# Reading a minibinder interface, edit by edit

The target is a dinitrogenase iron-molybdenum cofactor biosynthesis protein from Bacillota. Its binding site lies mainly on two helical stretches that mix nonpolar, polar and charged side chains, and an 84-residue minibinder meets them with its helices 1 and 2.

Target sequence: MKIAIPVNENKPGTDICASFGRAPYYMLHDTESKQTEYLANAAAQSQGGAGLRAAQFIIDSGAEAVLTVRCGQNAANVLNAAGVKIYQTTFDKADENLAAFQEGKLNLLTDIHPGFHKHS

Starting binder sequence: MIELIIEDLRGLARFSRLIREYIAEKRRQGKELSDEDLEYLRLMLDARRHVFNRAVRRIRRLRRRRRGGHHHHHSSSEAEAAAQ

Structure prediction before any mutation:
């Protein structure tokens, strides 16, 4: 099973990135091989549609789950339609979220309404 | 295997519905499709193609497993070469 996490750095011990679509890297971990790789996000600087481009990138990587702080509705629709499940992170460190996911401790991101608490 | 194929087929239906609803909403608003709208639709179609190709591969794999028995329908649930 491949798991994708938006991250700030391409090294172990990195923090997660709260920006799903504009993260500089995605950490891709394969639970079968136990290999971890870090994929640069070419779309991080794109003019628009970063979340949708990220969703496509994650689908193409073969990930079956994404661990993220939040996810935009359009990106979530694409990921869900492709069978990629979206889980809400609870730690700052990517490694801690990955461990929590593998222990079954992360919840699905069922309320895909980023910023619904940020409305002024 | 068959459950995964079913989920892929459901996903294809969801993509088609999402695309139709997106276009219908723009029409209800009286808006033309912007370049941003066209890029959204292209990305949706790219994702749908990925799921379509995955479903085809899964169907082919299932057919090979059933053809691995080659014969008349053995009652064995194991797809071993010795069953042939």
């Amino acid at each position: 099973m491949k798991i994708a996490i938006p991250v700030n750095e391409n090294k172990p011990g990195t923090d997660i990135c709260a920006s799903f679509g504009r993260a500089p890297y995605y950490m891709l971990h394969d639970t079968e091989s136990k290999q971890t790789e870090y994929l640069a996000n070419a779309a991080a600087q794109s003019q628009g549609g970063a979340g949708l481009r990220a969703a496509q990138f994650i689908i193409d990587s073969g990930a079956e789950a994404v661990l993220t702080v939040r996810c935009g509705q359009n990106a979530a629709n694409v990921l869900n339609a492709a069978g990629v499940k979206i889980y809400q992170t609870t730690f700052d460190k990517a490694d801690e979220n990955l461990a929590a996911f593998q222990e079954g401790k992360l919840n699905l991101l069922t309320d895909i309404h980023p910023g619904f608490h940020k409305h002024s | 295997m068959i459950e995964l194929i079913i989920e892929d087929l459901r996903g294809l239906a969801r993509f088609s519905r999402l695309i139709r609803e997106y276009i219908a909403e723009k029409r209800r608003q009286g808006k033309e499709l912007s370049d941003e709208d066209l890029e959204y639709l292209r990305l949706m179609l790219d994702a749908r193609r990925h799921v379509f190709n995955r479903a085809v591969r899964r169907i082919r794999r299932l057919r090979r497993r059933r053809r691995g028995g080659h014969h008349h329908h053995h009652s064995s649930s194991e797809a071993e070469a010795a069953a042939q």

All structures and effects here are computed, with outcomes judged by interface scores rather than by experiment. Each step edits the running best, initially the starting binder. Residues belong to the binder unless marked as the target's.

## Around target A81 and Q56

Problem 1. F15, in helix 1, rests against target V78, A81 and A82. What does F15H do?

Solution. Computed binding is about the same, and the running best keeps F15. Histidine retains only target A81, and the pose shifts. Y40 gains contacts with target N77 and V78, which may offset losses that include the salt bridge from E39 to target R53.

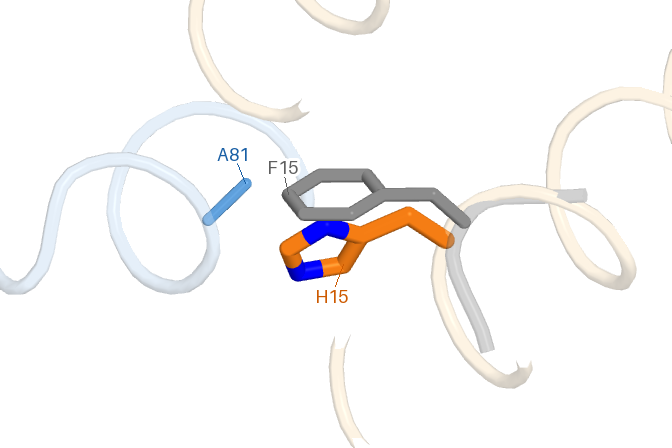
F15H beside target A81, with the old binder laid onto the new pose, the old side chain gray, the new one orange and the target blue. These views use one predicted model apiece and draw its polar contacts as dashes; the text follows the consensus of the predictions, so the two can differ.

Problem 2. G11, in helix 1, only grazes target A81. How does G11V fare?

Solution. It is inferior by the score and is dropped. No reliable pose emerges, so crowding by the branched valine is only a guess.

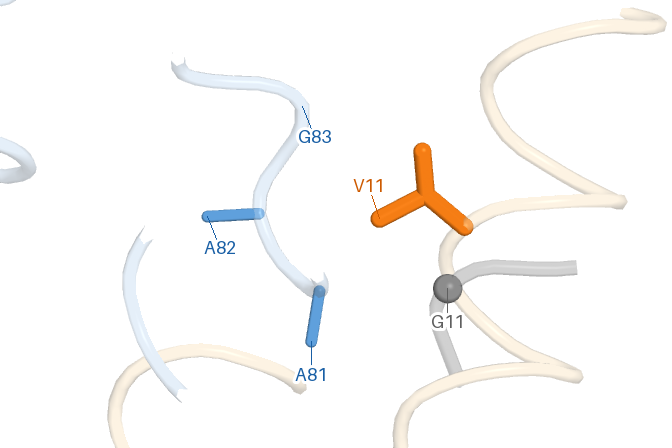
G11V with target A81, A82 and G83.

Problem 3. R14 in helix 1 leans on target A81, while D46 in helix 2 brushes target Q56. What follows from R14Q together with D46S?

Solution. The modelled interaction gets stronger, and both edits enter the running best. Q14 keeps target A81, and S46 hydrogen-bonds to target Q56. L43 also reaches target R53, and H50 bonds to the backbone of target I59. The new hydrogen bonds may contribute, but neither edit can be credited alone.

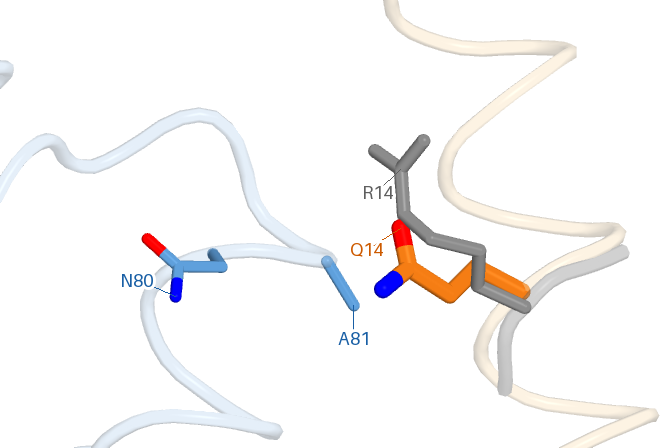
R14Q with target N80 and A81.

Problem 4. Q14 now sits against target A81. What happens with Q14Y?

Solution. Computed binding goes down, so Q14 stays. The pose shifts, leaving tyrosine in faint contact with target F116, and the contacts just gained by L43 and H50 disappear. The rigid ring probably fits here less readily than flexible glutamine or arginine.

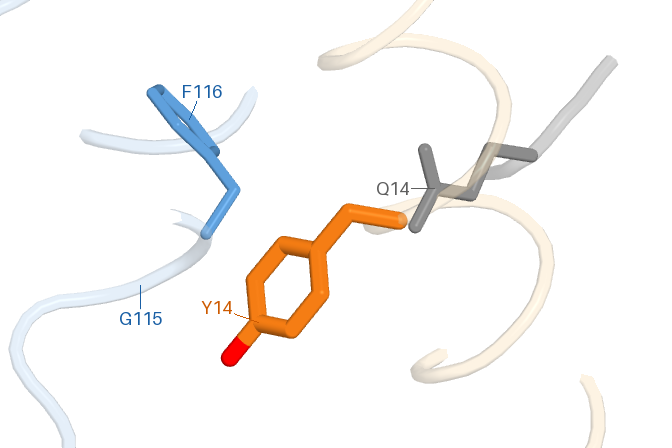
Q14Y with target G115 and F116, the old binder laid onto the new pose.

## Across the two binder helices

Problem 5. L43, in helix 2, lies against target L52 and R53. Does L43F change anything?

Solution. The edit is predicted to be harmless, but is not adopted. Phenylalanine keeps both partners and adds target Q56, while M44 loses target V78 and H50 loses its backbone bond to target I59. Gains and losses seem to cancel.

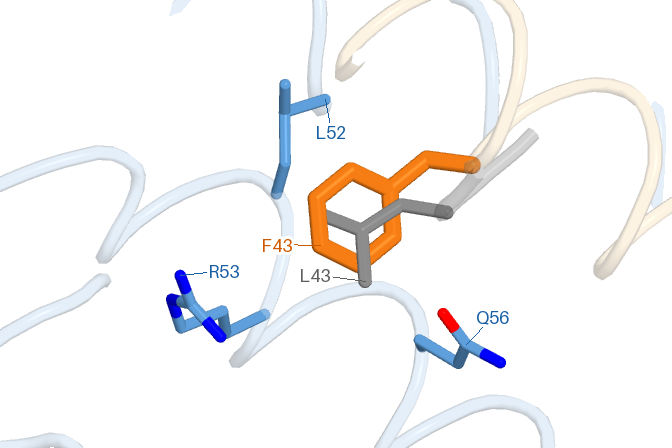
L43F with target L52, R53 and Q56.

Problem 6. L18, in helix 1, touches target N77. What comes of swapping in its isomer with L18I?

Solution. The modelled interaction gets weaker, and L18 remains. Isoleucine has no stable target contact, and Q14, F15 and L43 also lose packing. Branching nearer the backbone may keep it from filling the space that leucine reaches.

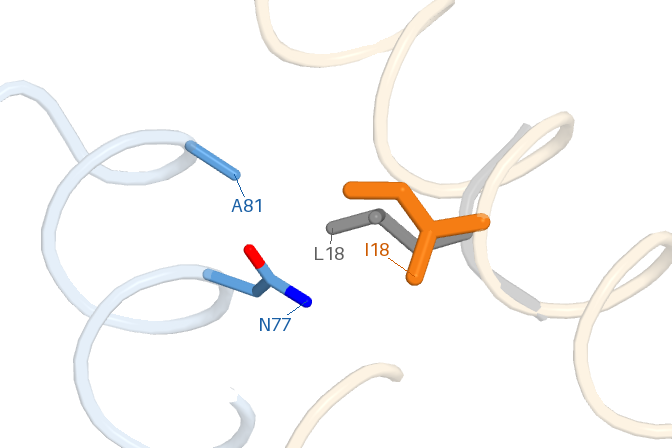
L18I with target N77 and A81.

Problem 7. H50, in helix 2, lies against target I59 and D60, hydrogen-bonding to D60 and to the backbone of I59. How does H50T compare?

Solution. It is superior by the score and joins the running best. Threonine hydrogen-bonds to target Q56 and D60 while still touching I59. A compact side chain bearing both a hydroxyl and a methyl group plausibly suits this mixed surface.

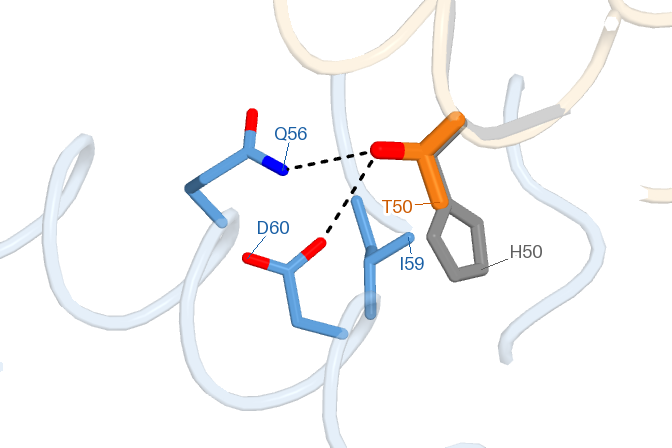
H50T with target Q56, I59 and D60.

Problem 8. In helix 1, F15 covers target V78, A81 and A82, and L18 meets target N77. What do F15L and L18V do together?

Solution. Computed binding goes down sharply, and neither is kept. L15 loses target A82, and V18 hardly reaches target N77, although M44 and A47 gain contacts. Shrinking both side chains probably loosens helix 1 against the target, but their shares cannot be separated.

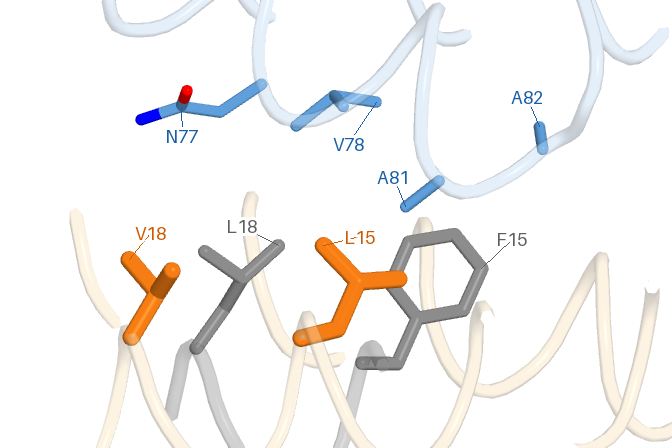
F15L and L18V with target N77, V78, A81 and A82.

Problem 9. E7, in helix 1, has no lasting contact with the target. What does the charge reversal E7R bring?

Solution. The edit is predicted to be helpful and is carried forward. R7 has no lasting partner either, so contacts do not explain the gain. Longer-range electrostatics is one possibility.

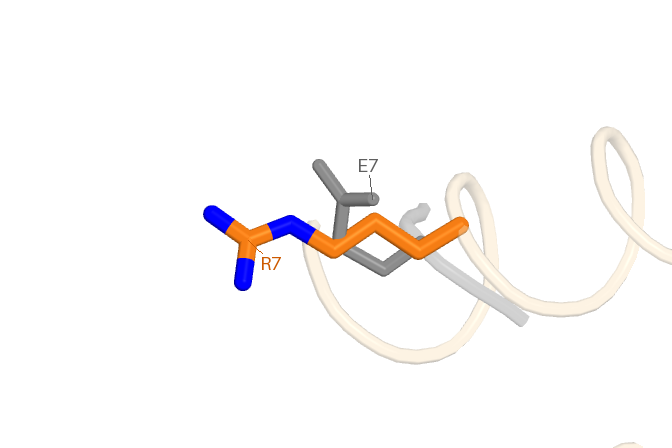
E7R, with no target residue close enough to be drawn.

Problem 10. A47, in helix 2, makes a backbone hydrogen bond to target Q56. What is the effect of A47F?

Solution. The modelled interaction gets much weaker, so A47 stays. The ring touches target L52, Q56, I59 and V78, but T50 loses target Q56 and I59, and Y40 loses target N74. The added bulk appears to pry neighboring contacts apart.

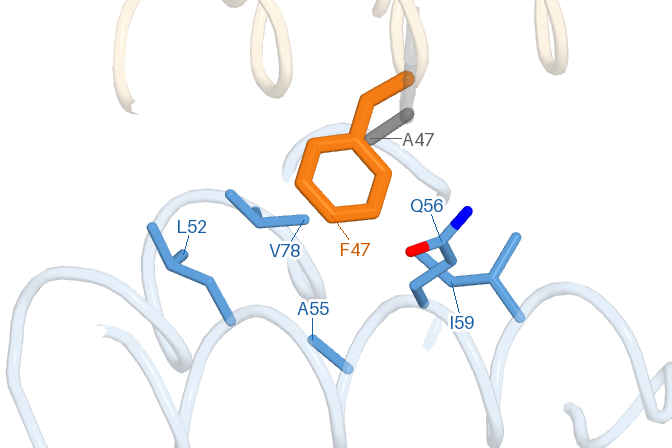
A47F with target L52, A55, Q56, I59 and V78.

Problem 11. In helix 2, E39 forms a salt bridge with target R53, while T50 bonds to target Q56 and touches I59. How do E39D and T50W fare together?

Solution. The pair is far inferior by the score and is discarded. D39 keeps the bridge, while W50 lies against target Q56 and D60 without threonine's hydrogen bond or its contact with target I59. The large ring may fit poorly, though the shorter acid could also contribute.

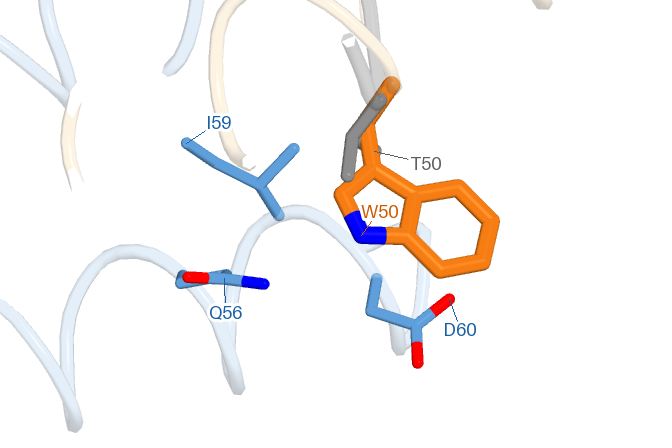
T50W with target Q56, I59 and D60.

## Toward the edges of the interface

Problem 12. L4, early in helix 1, has no consistent target partner. What does L4K do?

Solution. Computed binding goes up, and the running best takes K4. Lysine comes just within reach of target E64. Attraction between their opposite charges is plausible, although so light a contact is thin evidence.

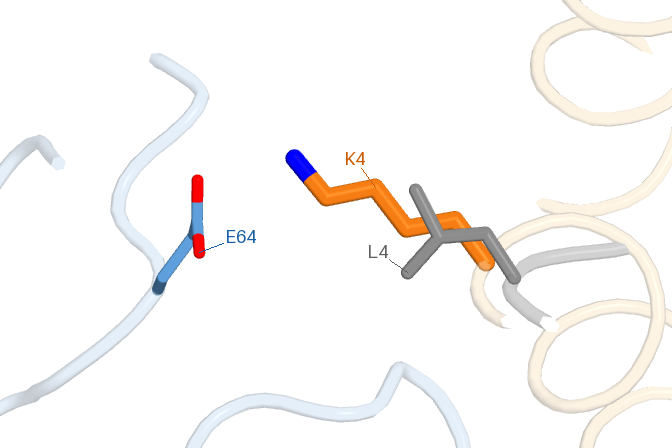
L4K with target E64.

Problem 13. L18 still rests on target N77. What happens with L18A?

Solution. The edit is predicted to be harmful and is set aside. Alanine makes no stable target contact. Together with the isoleucine result, this suggests that both the length and the shape of leucine matter.

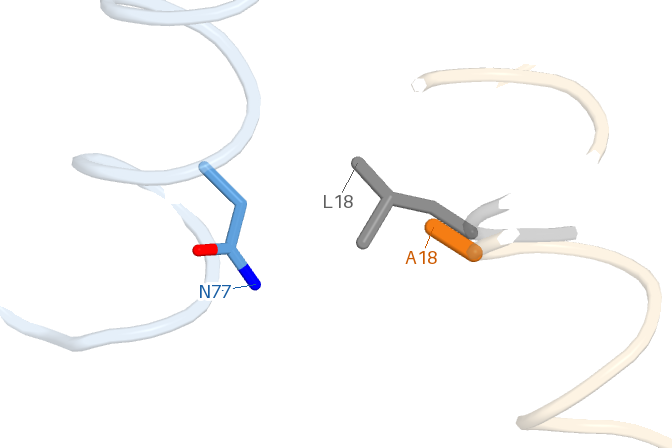
L18A with target N77.

Problem 14. E36, in helix 2, makes no persistent target contact. How does E36D compare?

Solution. Computed binding is essentially unchanged, and E36 remains. Aspartate also lacks a steady partner and preserves the charge, so the target probably sees little difference.

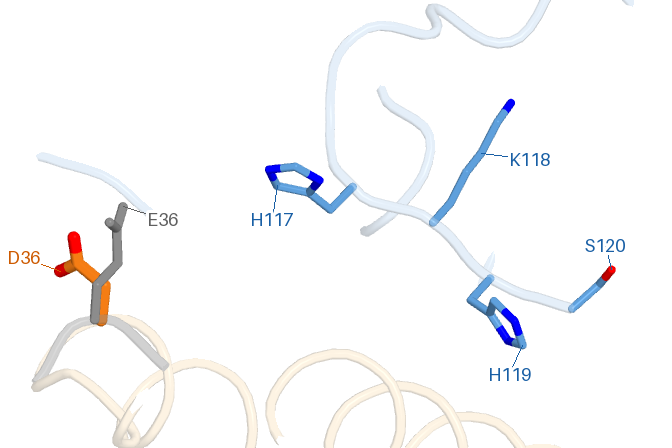
E36D with target H117, K118, H119 and S120.

## Along the contact face of helix 2

Problem 15. R54 hydrogen-bonds to the backbone of target A82. What follows from R54Y?

Solution. The modelled interaction gets far weaker, so R54 is retained. Tyrosine instead bonds to the backbone of target I59, D60 and G62 and rests on I59, while F15 and T50 gain contacts. Arginine may cap the end of the target helix, where exposed carbonyls favor positive charge, a role the new bonds apparently cannot replace.

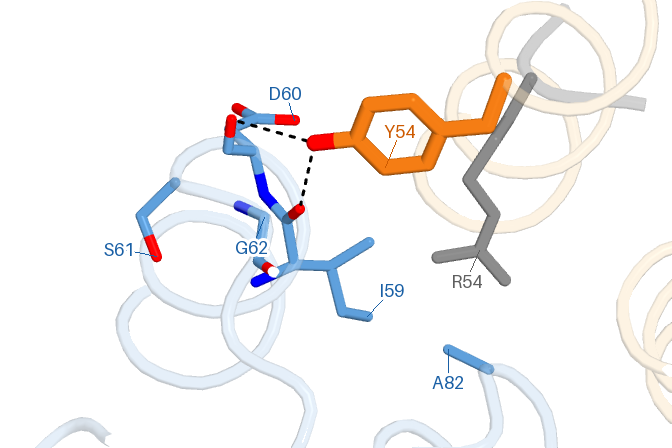
R54Y with target I59, D60, S61, G62 and A82.

Problem 16. E39 pairs with target R53 in a salt bridge. What does E39A do?

Solution. Computed binding goes down steeply, and the edit is rejected. Alanine has no stable partner. F15 gains target A82, and R42 no longer sits near the like-charged target R53, but losing the bridge seems to outweigh both.

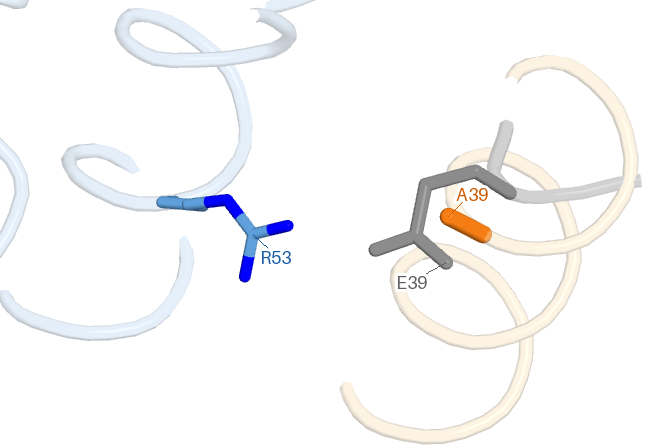
E39A with target R53.

Problem 17. A47 has its backbone hydrogen bond to target Q56. How does A47V fare?

Solution. It is predicted to be very harmful, and alanine stays. Valine touches target Q56, I59 and V78. Despite some gains elsewhere, T50 loses target Q56 and I59, as with A47F, and L43 loses target R53. Even modest extra bulk appears to crowd this spot.

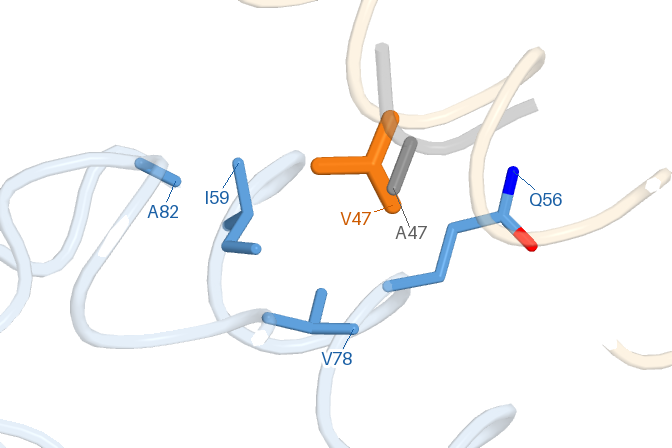
A47V with target Q56, I59, V78 and A82.

Problem 18. E39 remains salt-bridged to target R53. What is the effect of E39R?

Solution. The design is far inferior by the score, so E39 is kept. R39 puts positive charge beside target R53, while F15 and T50 gain contacts. Repulsion may contribute, but the alanine result suggests that losing the bridge is costly in itself.

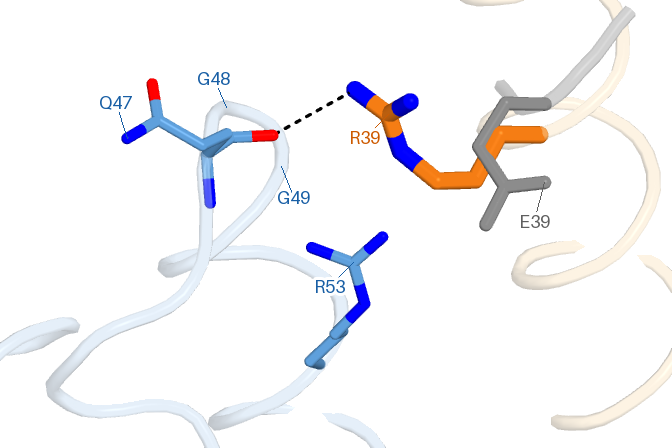
E39R with target Q47, G48, G49 and R53.

## The whole interface

The overall best carries L4K, E7R, R14Q, D46S and H50T. It is far superior to the start by the score, and its interface is predicted with confidence.

Final binder sequence: MIEKIIRDLRGLAQFSRLIREYIAEKRRQGKELSDEDLEYLRLMLSARRTVFNRAVRRIRRLRRRRRGGHHHHHSSSEAEAAAQ

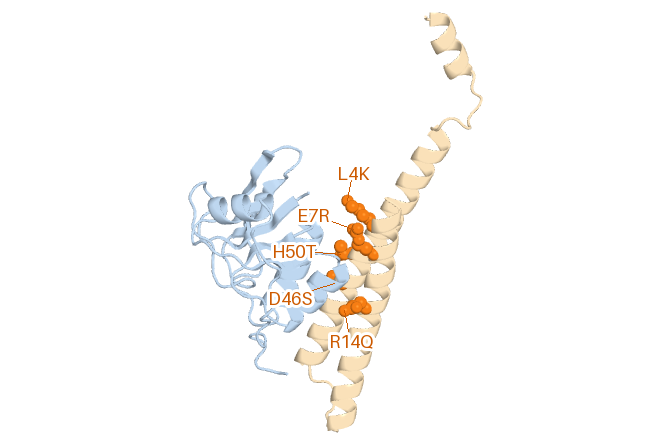
The final complex, with the target pale blue, the binder pale orange and side chains that differ from the start as orange spheres.

On helix 2, the predictions favor glutamate at 39 facing target R53, arginine at 54 reaching the backbone of target A82, and a small alanine at 47. Near target Q56 they favor compact hydroxyl side chains: T50, and possibly S46, which is tested only alongside Q14. Y40, L43, M44 and V51 supply packing, though only 43 is varied, and it also accepts phenylalanine.

On helix 1, the predictions favor leucine at 18 against target N77. F15 covers target V78 and A81, with histidine tolerated in a shifted pose. Positive side chains at 4 and 7 improve computed binding despite little direct contact.

The predictions argue against enlarging A47, removing or reversing the charge of E39, shortening or rebranching L18, and placing valine at 11 or tyrosine at 14 or 54. In these models, extra contacts do not pay when they displace well-placed ones.